# Minibinder substitutions against a phosphohistidine phosphatase

The target is phosphohistidine phosphatase from Alphaproteobacteria.

Target sequence: MRKLTLLRHAKSSWSDHGKADIDRPLTSRGRRGALKIGTYMAEHGIFPDLILCSPSRRTRETLSQINPFLPDGIEVQVEKSIYSAGHGDGLVCYLKSSAIEEAHVMIIGHNPTMQQMALNLASPTAENSYSMIEKKYPTAALTQIRFDIDDWSQLKGRGELLHYVTPKMLPGLPADEED

Starting binder: MKYPIELYDPDDEEYIIEYDEDTDLEEIREFVKEKGLDSYFVDPSKSPDDGYRAVAFHNLEKFLEYLEELKQ

Backbone model:
């Protein structure tokens, strides 16, 4: 069995004048959204064995905000290709070719990549949240997909959608409400 | 050898330090407590490169134990 967790970075600042896009930090609302997602991950036992994180400030800050909810000692790899991954086909190829042994991989990245990978890799059913993913994939949206495979090189077709959650769906103070 | 360490407080203020054989772990502990840092990352490779790797911690004592192991 293999599990893939996809996380779009939390809400970032649009008003940081003079900063390059890659250096834009999270907003206070974005950090609250990330905290809600980290809480959900802990409550549902969503614990990756390996995290692939885009080098951008907003993805690294999203990681640091959820990290206190995760087990210690998780390996993180900062992967430049996530920052410019288009529709995600290159990331799927990377998973299949990389000799990754970890059974649960999490990718922290950007749209359209995160939304498109979720849509391409999850199996729609009448009962699951697939149509919600089609409608939108806001900041801090989290998706988990399970594949009945023994190795990432066997990744083919679609897996079972186990989770789709956004900060708006979770209790607590107002968080990421805009995209 | 030097191991880059990235440390964050709850508001994602980032502190980057280098850890080596001469670094006193108690100084790291005091710094973490003084600044209220709650998220700790160390690159266990022995040289910094683009696209670096890290091991993530939030438990200070487990983080310090890991740093001690890197010295050995």
């Amino acid at each position: 069995m293999r599990k893939l967790t996809l996380l779009r970075h939390a809400k970032s600042s649009w008003s940081d004048h003079g900063k390059a896009d890659i250096d834009r930090p999270l907003t206070s609302r974005g950090r609250r959204g990330a905290l809600k997602i980290g809480t959900y991950m802990a409550e549902h036992g969503i614990f990756p064995d390996l995290i692939l994180c885009s080098p951008s400030r907003r993805t690294r800050e999203t990681l640091s905000q959820i990290n206190p909810f995760l087990p210690d000692g998780i390996e993180v790899q900062v992967e430049k290709s996530i920052y410019s991954a288009g529709h995600g086909d290159g990331l799927v190829c990377y998973l299949k070719s990389s000799a990754i042994e970890e059974a649960h991989v999490m990718i922290i990245g950007h749209n359209p990549t995160m939304q498109q990978m979720a849509l391409n890799l999850a199996s729609p059913t009448a009962e699951n949240s697939y149509s919600m993913i089609e409608k939108k994939y806001p900041t801090a949206a989290l998706t988990q997909i399970r594949f009945d495979i023994d190795d990432w090189s066997q990744l083919k077709g679609r897996g079972e959608l186990l989770h789709y959650v956004t900060p708006k769906m979770l209790p607590g103070l107002p968080a990421d409400e805009e995209d | 050898m030097k191991y880059p360490i990235e440390l964050y407080d709850p508001d994602d203020e980032e502190y980057i330090i280098e850890y080596d054989e001469d670094t006193d772990l108690e100084e790291i502990r005091e710094f973490v407590k003084e600044k209220g840092l709650d998220s700790y990352f160390v690159d266990p490779s022995k040289s910094p490169d683009d696209g670096y790797r890290a091991v993530a911690f939030h438990n200070l004592e487990k983080f310090l134990e890991y740093l001690e192991e890197l010295k050995q």

Every structure and binding outcome described here comes from computation, and none has been measured.

## F57L

Q: What happens when Phe57, in the binder's fourth strand, becomes leucine?

A: The variant comes out far behind the starting design in the prediction. Phe57 rests against target Asp72 and Gly73, with a backbone hydrogen bond to Asn67. With leucine, no reliable binding arrangement emerges, suggesting that the flat ring matters.

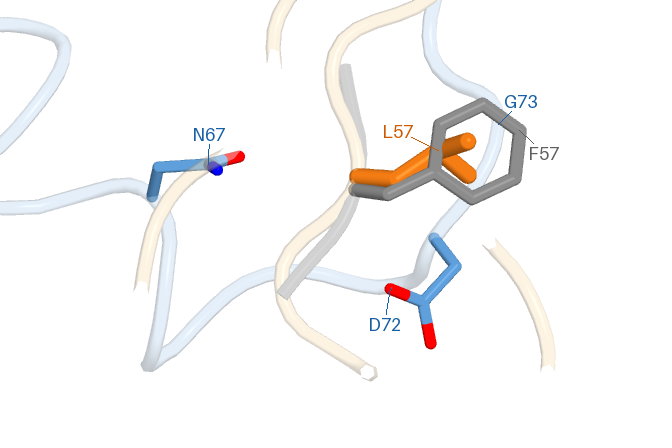
F57L overlaid on the earlier pose near target Asn67, Asp72 and Gly73, with the old side chain gray, the new one orange and target residues blue. Only one of the repeated predictions is pictured each time, with dashes for its possible hydrogen bonds; the description keeps to bonds found in a majority of the models.

## P10D

Q: How does aspartate fare in place of the binder's loop residue Pro10?

A: It falls behind in the prediction. Pro10 makes a backbone hydrogen bond to target Gln65, while the variant's placement is uncertain. Proline's rigidity may hold the loop in shape for that bond.

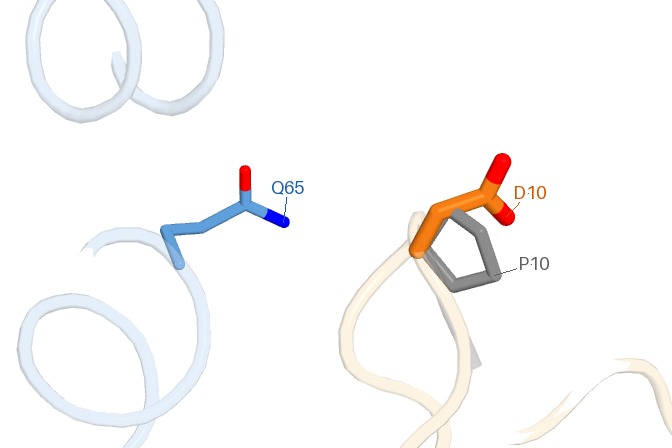
P10D beside target Gln65.

## F41Y

Q: What does adding a hydroxyl to Phe41, in the binder's third strand, do?

A: The prediction puts this variant far behind. Phe41 lies against Leu63, Ser64 and Asn67 on a target helix, and tyrosine yields no dependable pose. The site may lack room or a hydrogen-bonding partner for the hydroxyl.

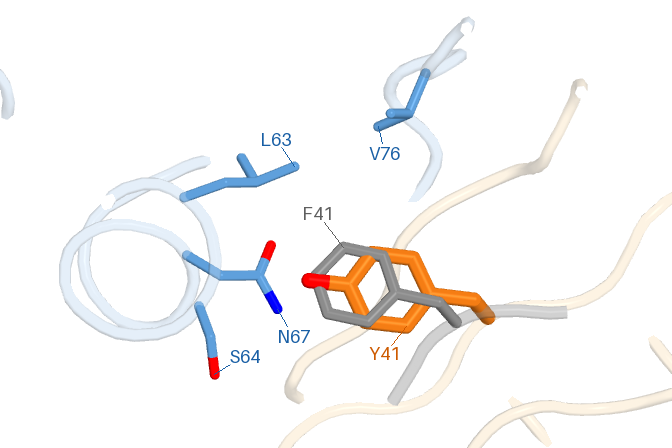
F41Y with target Leu63, Ser64, Asn67 and Val76.

## R53Q

Q: What follows if Arg53, in the binder's fourth strand, becomes glutamine?

A: The variant comes out far behind in the prediction. Arg53 forms a salt bridge with target Glu75 and leans on Gln77. Neutral glutamine cannot supply that charge pairing, which may be why the modelled complex becomes uncertain.

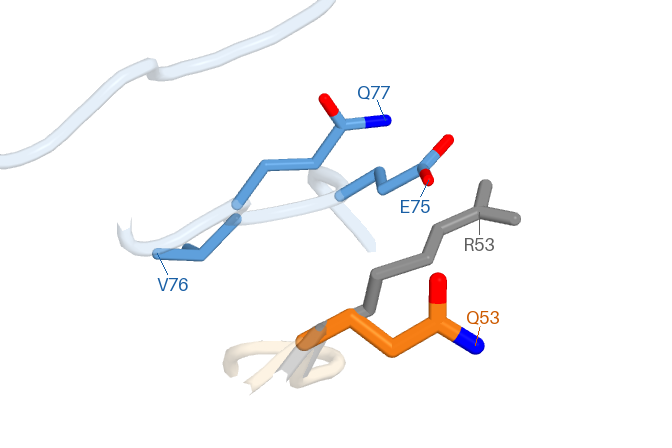
R53Q with target Glu75, Val76 and Gln77.

## N59M

Q: How does methionine do at the binder's loop position Asn59?

A: It lands far behind in the prediction, without a trustworthy pose. Asn59 hydrogen-bonds to target Asp72 through its backbone, so the contact alone does not explain the loss. Asparagine often supports tight turns and may do so here.

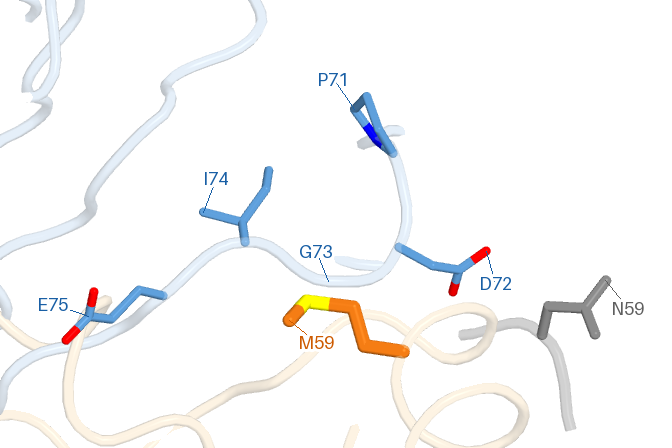
N59M overlaid on the earlier pose near target Pro71, Asp72, Gly73, Ile74 and Glu75.

## A54M

Q: What happens when Ala54, in the binder's fourth strand, grows into methionine?

A: This variant comes out ahead in the prediction and becomes the working design. Ala54 pairs backbone to backbone with target Val76. Methionine keeps that pairing and adds side-chain packing against the same valine, a plausible nonpolar gain. Binder Ser39 also picks up a hydrogen bond to the backbone of target Ser64.

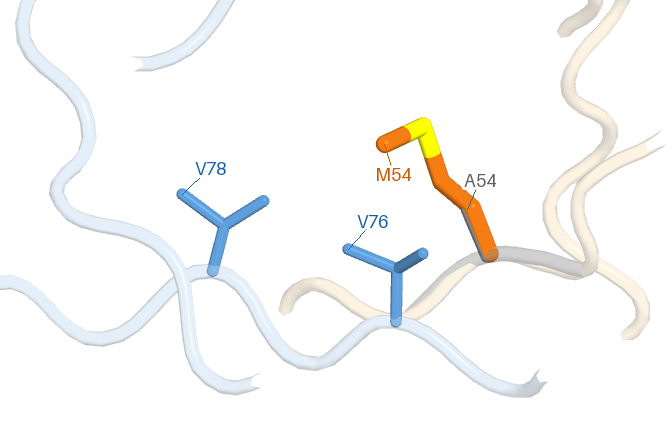
A54M with target Val76 and Val78.

## H58S

Q: With Met54 in place, how does serine compare with the binder's loop residue His58?

A: Serine comes out behind in the prediction. His58 packs against target Asn67 and Pro68 and hydrogen-bonds to the backbones of Pro68 and Leu70. Serine retains the Pro68 packing and a bond from its own backbone to Asp72, but seems too short to make the rest.

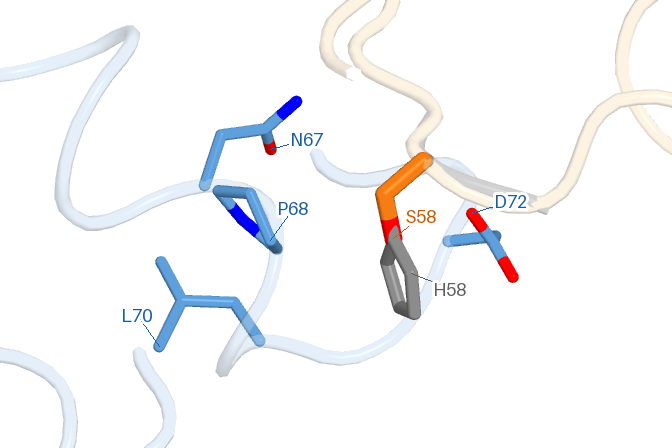
H58S with target Asn67, Pro68, Leu70 and Asp72.

## H58F

Q: And phenylalanine at the same binder position?

A: The prediction places it far behind the working design, with no settled pose. Its larger ring lacks the nitrogens that let histidine bond to the target's backbone. Together with serine, this suggests that the site needs both reach and polarity.

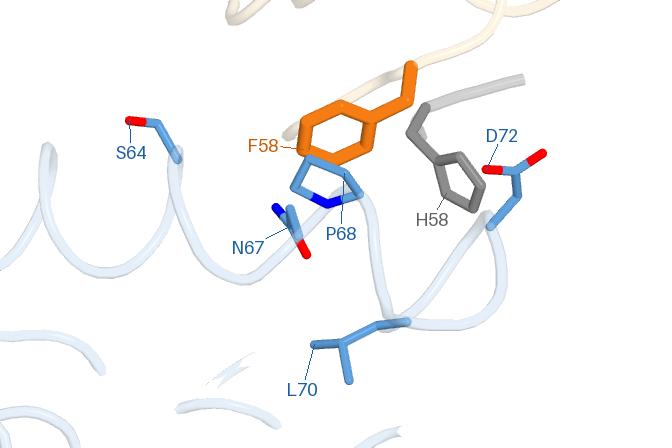
H58F with target Ser64, Asn67, Pro68, Leu70 and Asp72.

## R53G

Q: What if binder Arg53 loses its side chain altogether?

A: Glycine comes out behind in the prediction. The salt bridge to target Glu75 disappears, leaving only glancing contact with Val76 and Gln77. Lost charge is again the likely cause, though the contacts do not explain why the setback is smaller than with glutamine.

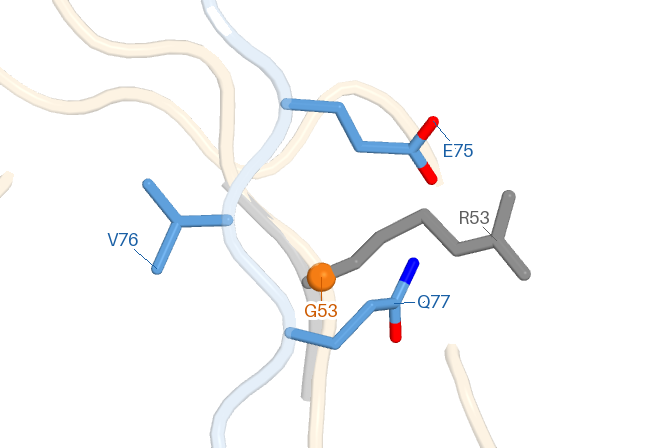
R53G with target Glu75, Val76 and Gln77.

## Y8N

Q: How does asparagine fare in place of Tyr8, in the binder's first strand?

A: It ends up far behind in the prediction. Tyr8 hydrogen-bonds to target Arg60 and packs against Ser64, whereas the shorter asparagine only bonds to Ser64. Binder Pro10 gains a backbone bond to target Arg31, but binder Asp12 loses its bonds to Arg57, Ser64 and Gln65. Tyrosine may therefore help position this whole stretch.

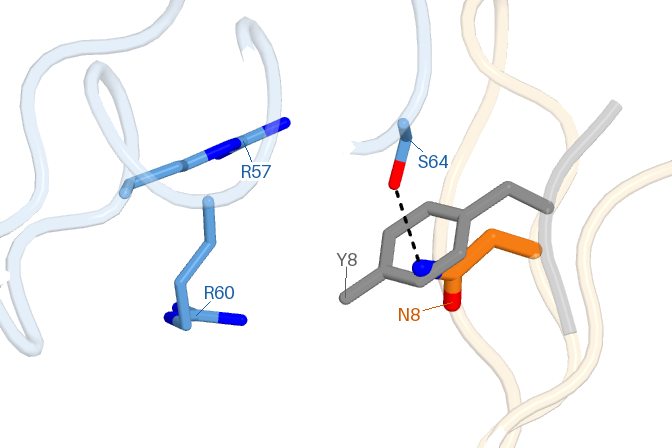
Y8N with target Arg57, Arg60 and Ser64.

## K62I

Q: What does isoleucine do at Lys62, in the binder's second helix?

A: The variant comes out about level in the prediction and is not kept. Both side chains pack against target Asp72. Lysine makes no salt bridge there, so its charge apparently adds little.

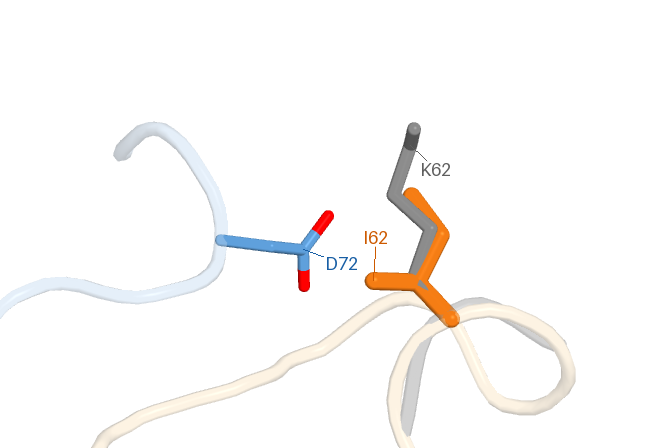
K62I beside target Asp72.

## F57V

Q: How does valine compare with binder Phe57?

A: Valine is far behind in the prediction. Phenylalanine's packing against target Asp72 and Gly73 gives way to an uncertain pose, as with leucine. Valine generally suits strands, so the missing ring is the likelier explanation.

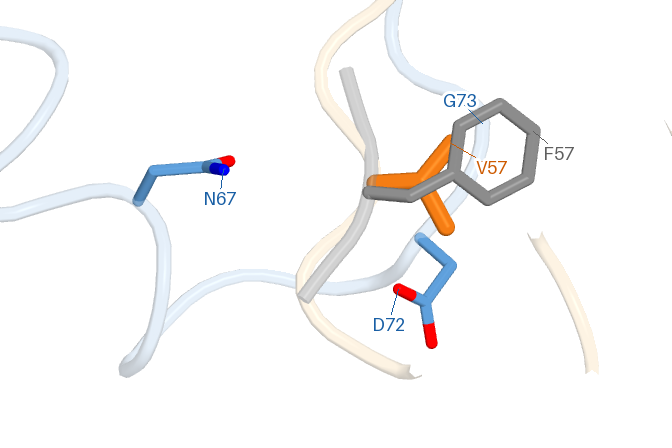
F57V overlaid on the earlier pose near target Asn67, Asp72 and Gly73.

## R53L

Q: What happens with leucine at binder Arg53?

A: The variant finishes far behind in the prediction. Leucine touches target Glu75 but cannot form the salt bridge, and binder Glu14 loses its packing and salt bridge with target Arg57. Every replacement tried here removes the positive charge, pointing to that as the shared problem.

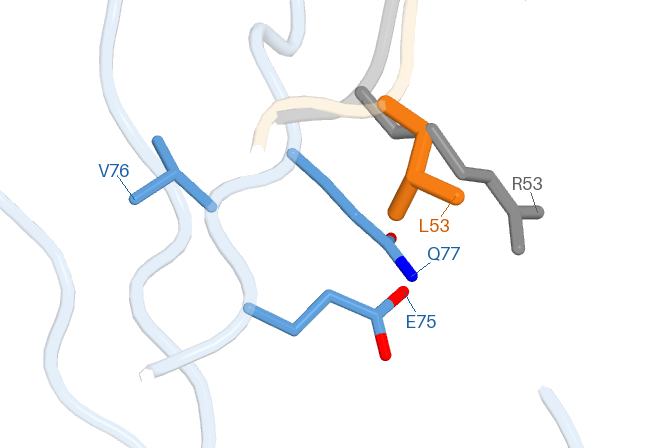
R53L with target Glu75, Val76 and Gln77.

## D38T

Q: What follows when Asp38, in the binder's third strand, becomes threonine?

A: The prediction puts it ahead, and Thr38 joins Met54 in the working design. Either residue only grazes target Pro68, so the contacts do not explain the gain. Threonine's preference for strands may help the binder's own fold.

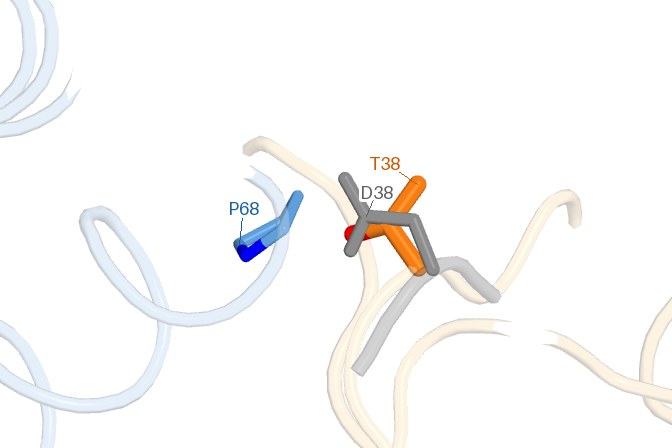
D38T beside target Pro68.

## E14Q

Q: What if Glu14, in the binder's second strand, becomes neutral glutamine?

A: The variant comes out roughly even in the prediction, and the working design keeps glutamate. Glu14 packs against target Arg57 and forms salt bridges with Arg57 and Arg60, while glutamine merely brushes Arg60. Binder Asp12 also loses its backbone bond to Arg57. These salt bridges seem to contribute little, perhaps because water competes for the charges.

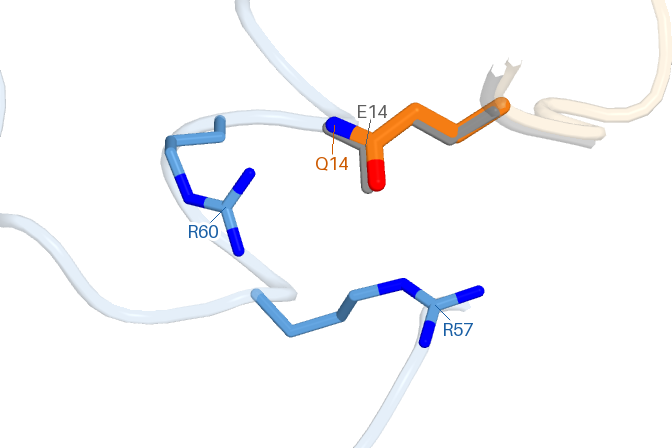
E14Q with target Arg57 and Arg60.

## D12A

Q: How does alanine fare at Asp12, also in the binder's second strand?

A: Alanine comes out ahead in the prediction and is carried forward. Asp12 hydrogen-bonds to target Ser64 and Gln65 and, through its backbone, to Arg57, but it sits close to the like-charged Glu61. Alanine keeps only the packing against Glu61, while binder Phe41 gains contact with target Val76. Relieving the repulsion plausibly outweighs the lost bonds.

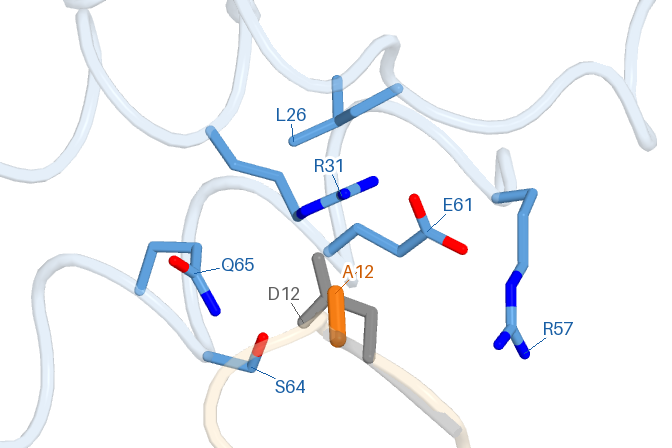
D12A with target Leu26, Arg31, Arg57, Glu61, Ser64 and Gln65.

## The resulting design

The best design combines A54M, D38T and D12A. It comes out far ahead of the start in the prediction, with a confidently modelled interface.

Final binder: MKYPIELYDPDAEEYIIEYDEDTDLEEIREFVKEKGLTSYFVDPSKSPDDGYRMVAFHNLEKFLEYLEELKQ

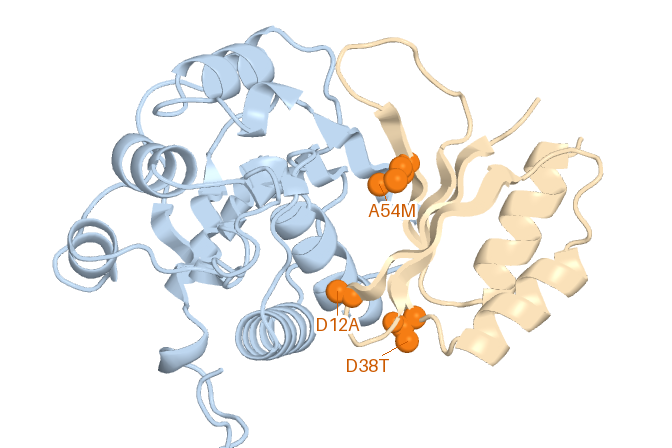
The whole final complex, with the target pale blue, the binder pale orange and the side chains that differ from the start as orange spheres.

## What this target wants

The predictions favor a binder strand that pairs backbones with the target's Gly73 to Val78 strand, here through binder Tyr52, Met54 and Ala56. Along it, they favor a long nonpolar side chain at 54 against target Val76, a positive charge at 53 opposite Glu75, and an aromatic ring at 57 over Asp72 and Gly73. In the following loop, binder His58 and Asn59 are best retained.

Against the target's helix, the predictions favor binder Phe41 and Tyr8, with proline at 10, a small neutral residue at 12 and threonine over aspartate at 38. Binder positions 14 and 62 each tolerate the uncharged replacement tried.

The predictions argue against an acidic side chain beside target Glu61, a hydroxyl on binder Phe41, smaller replacements for Tyr8 or Phe57, and loss of the charge on Arg53.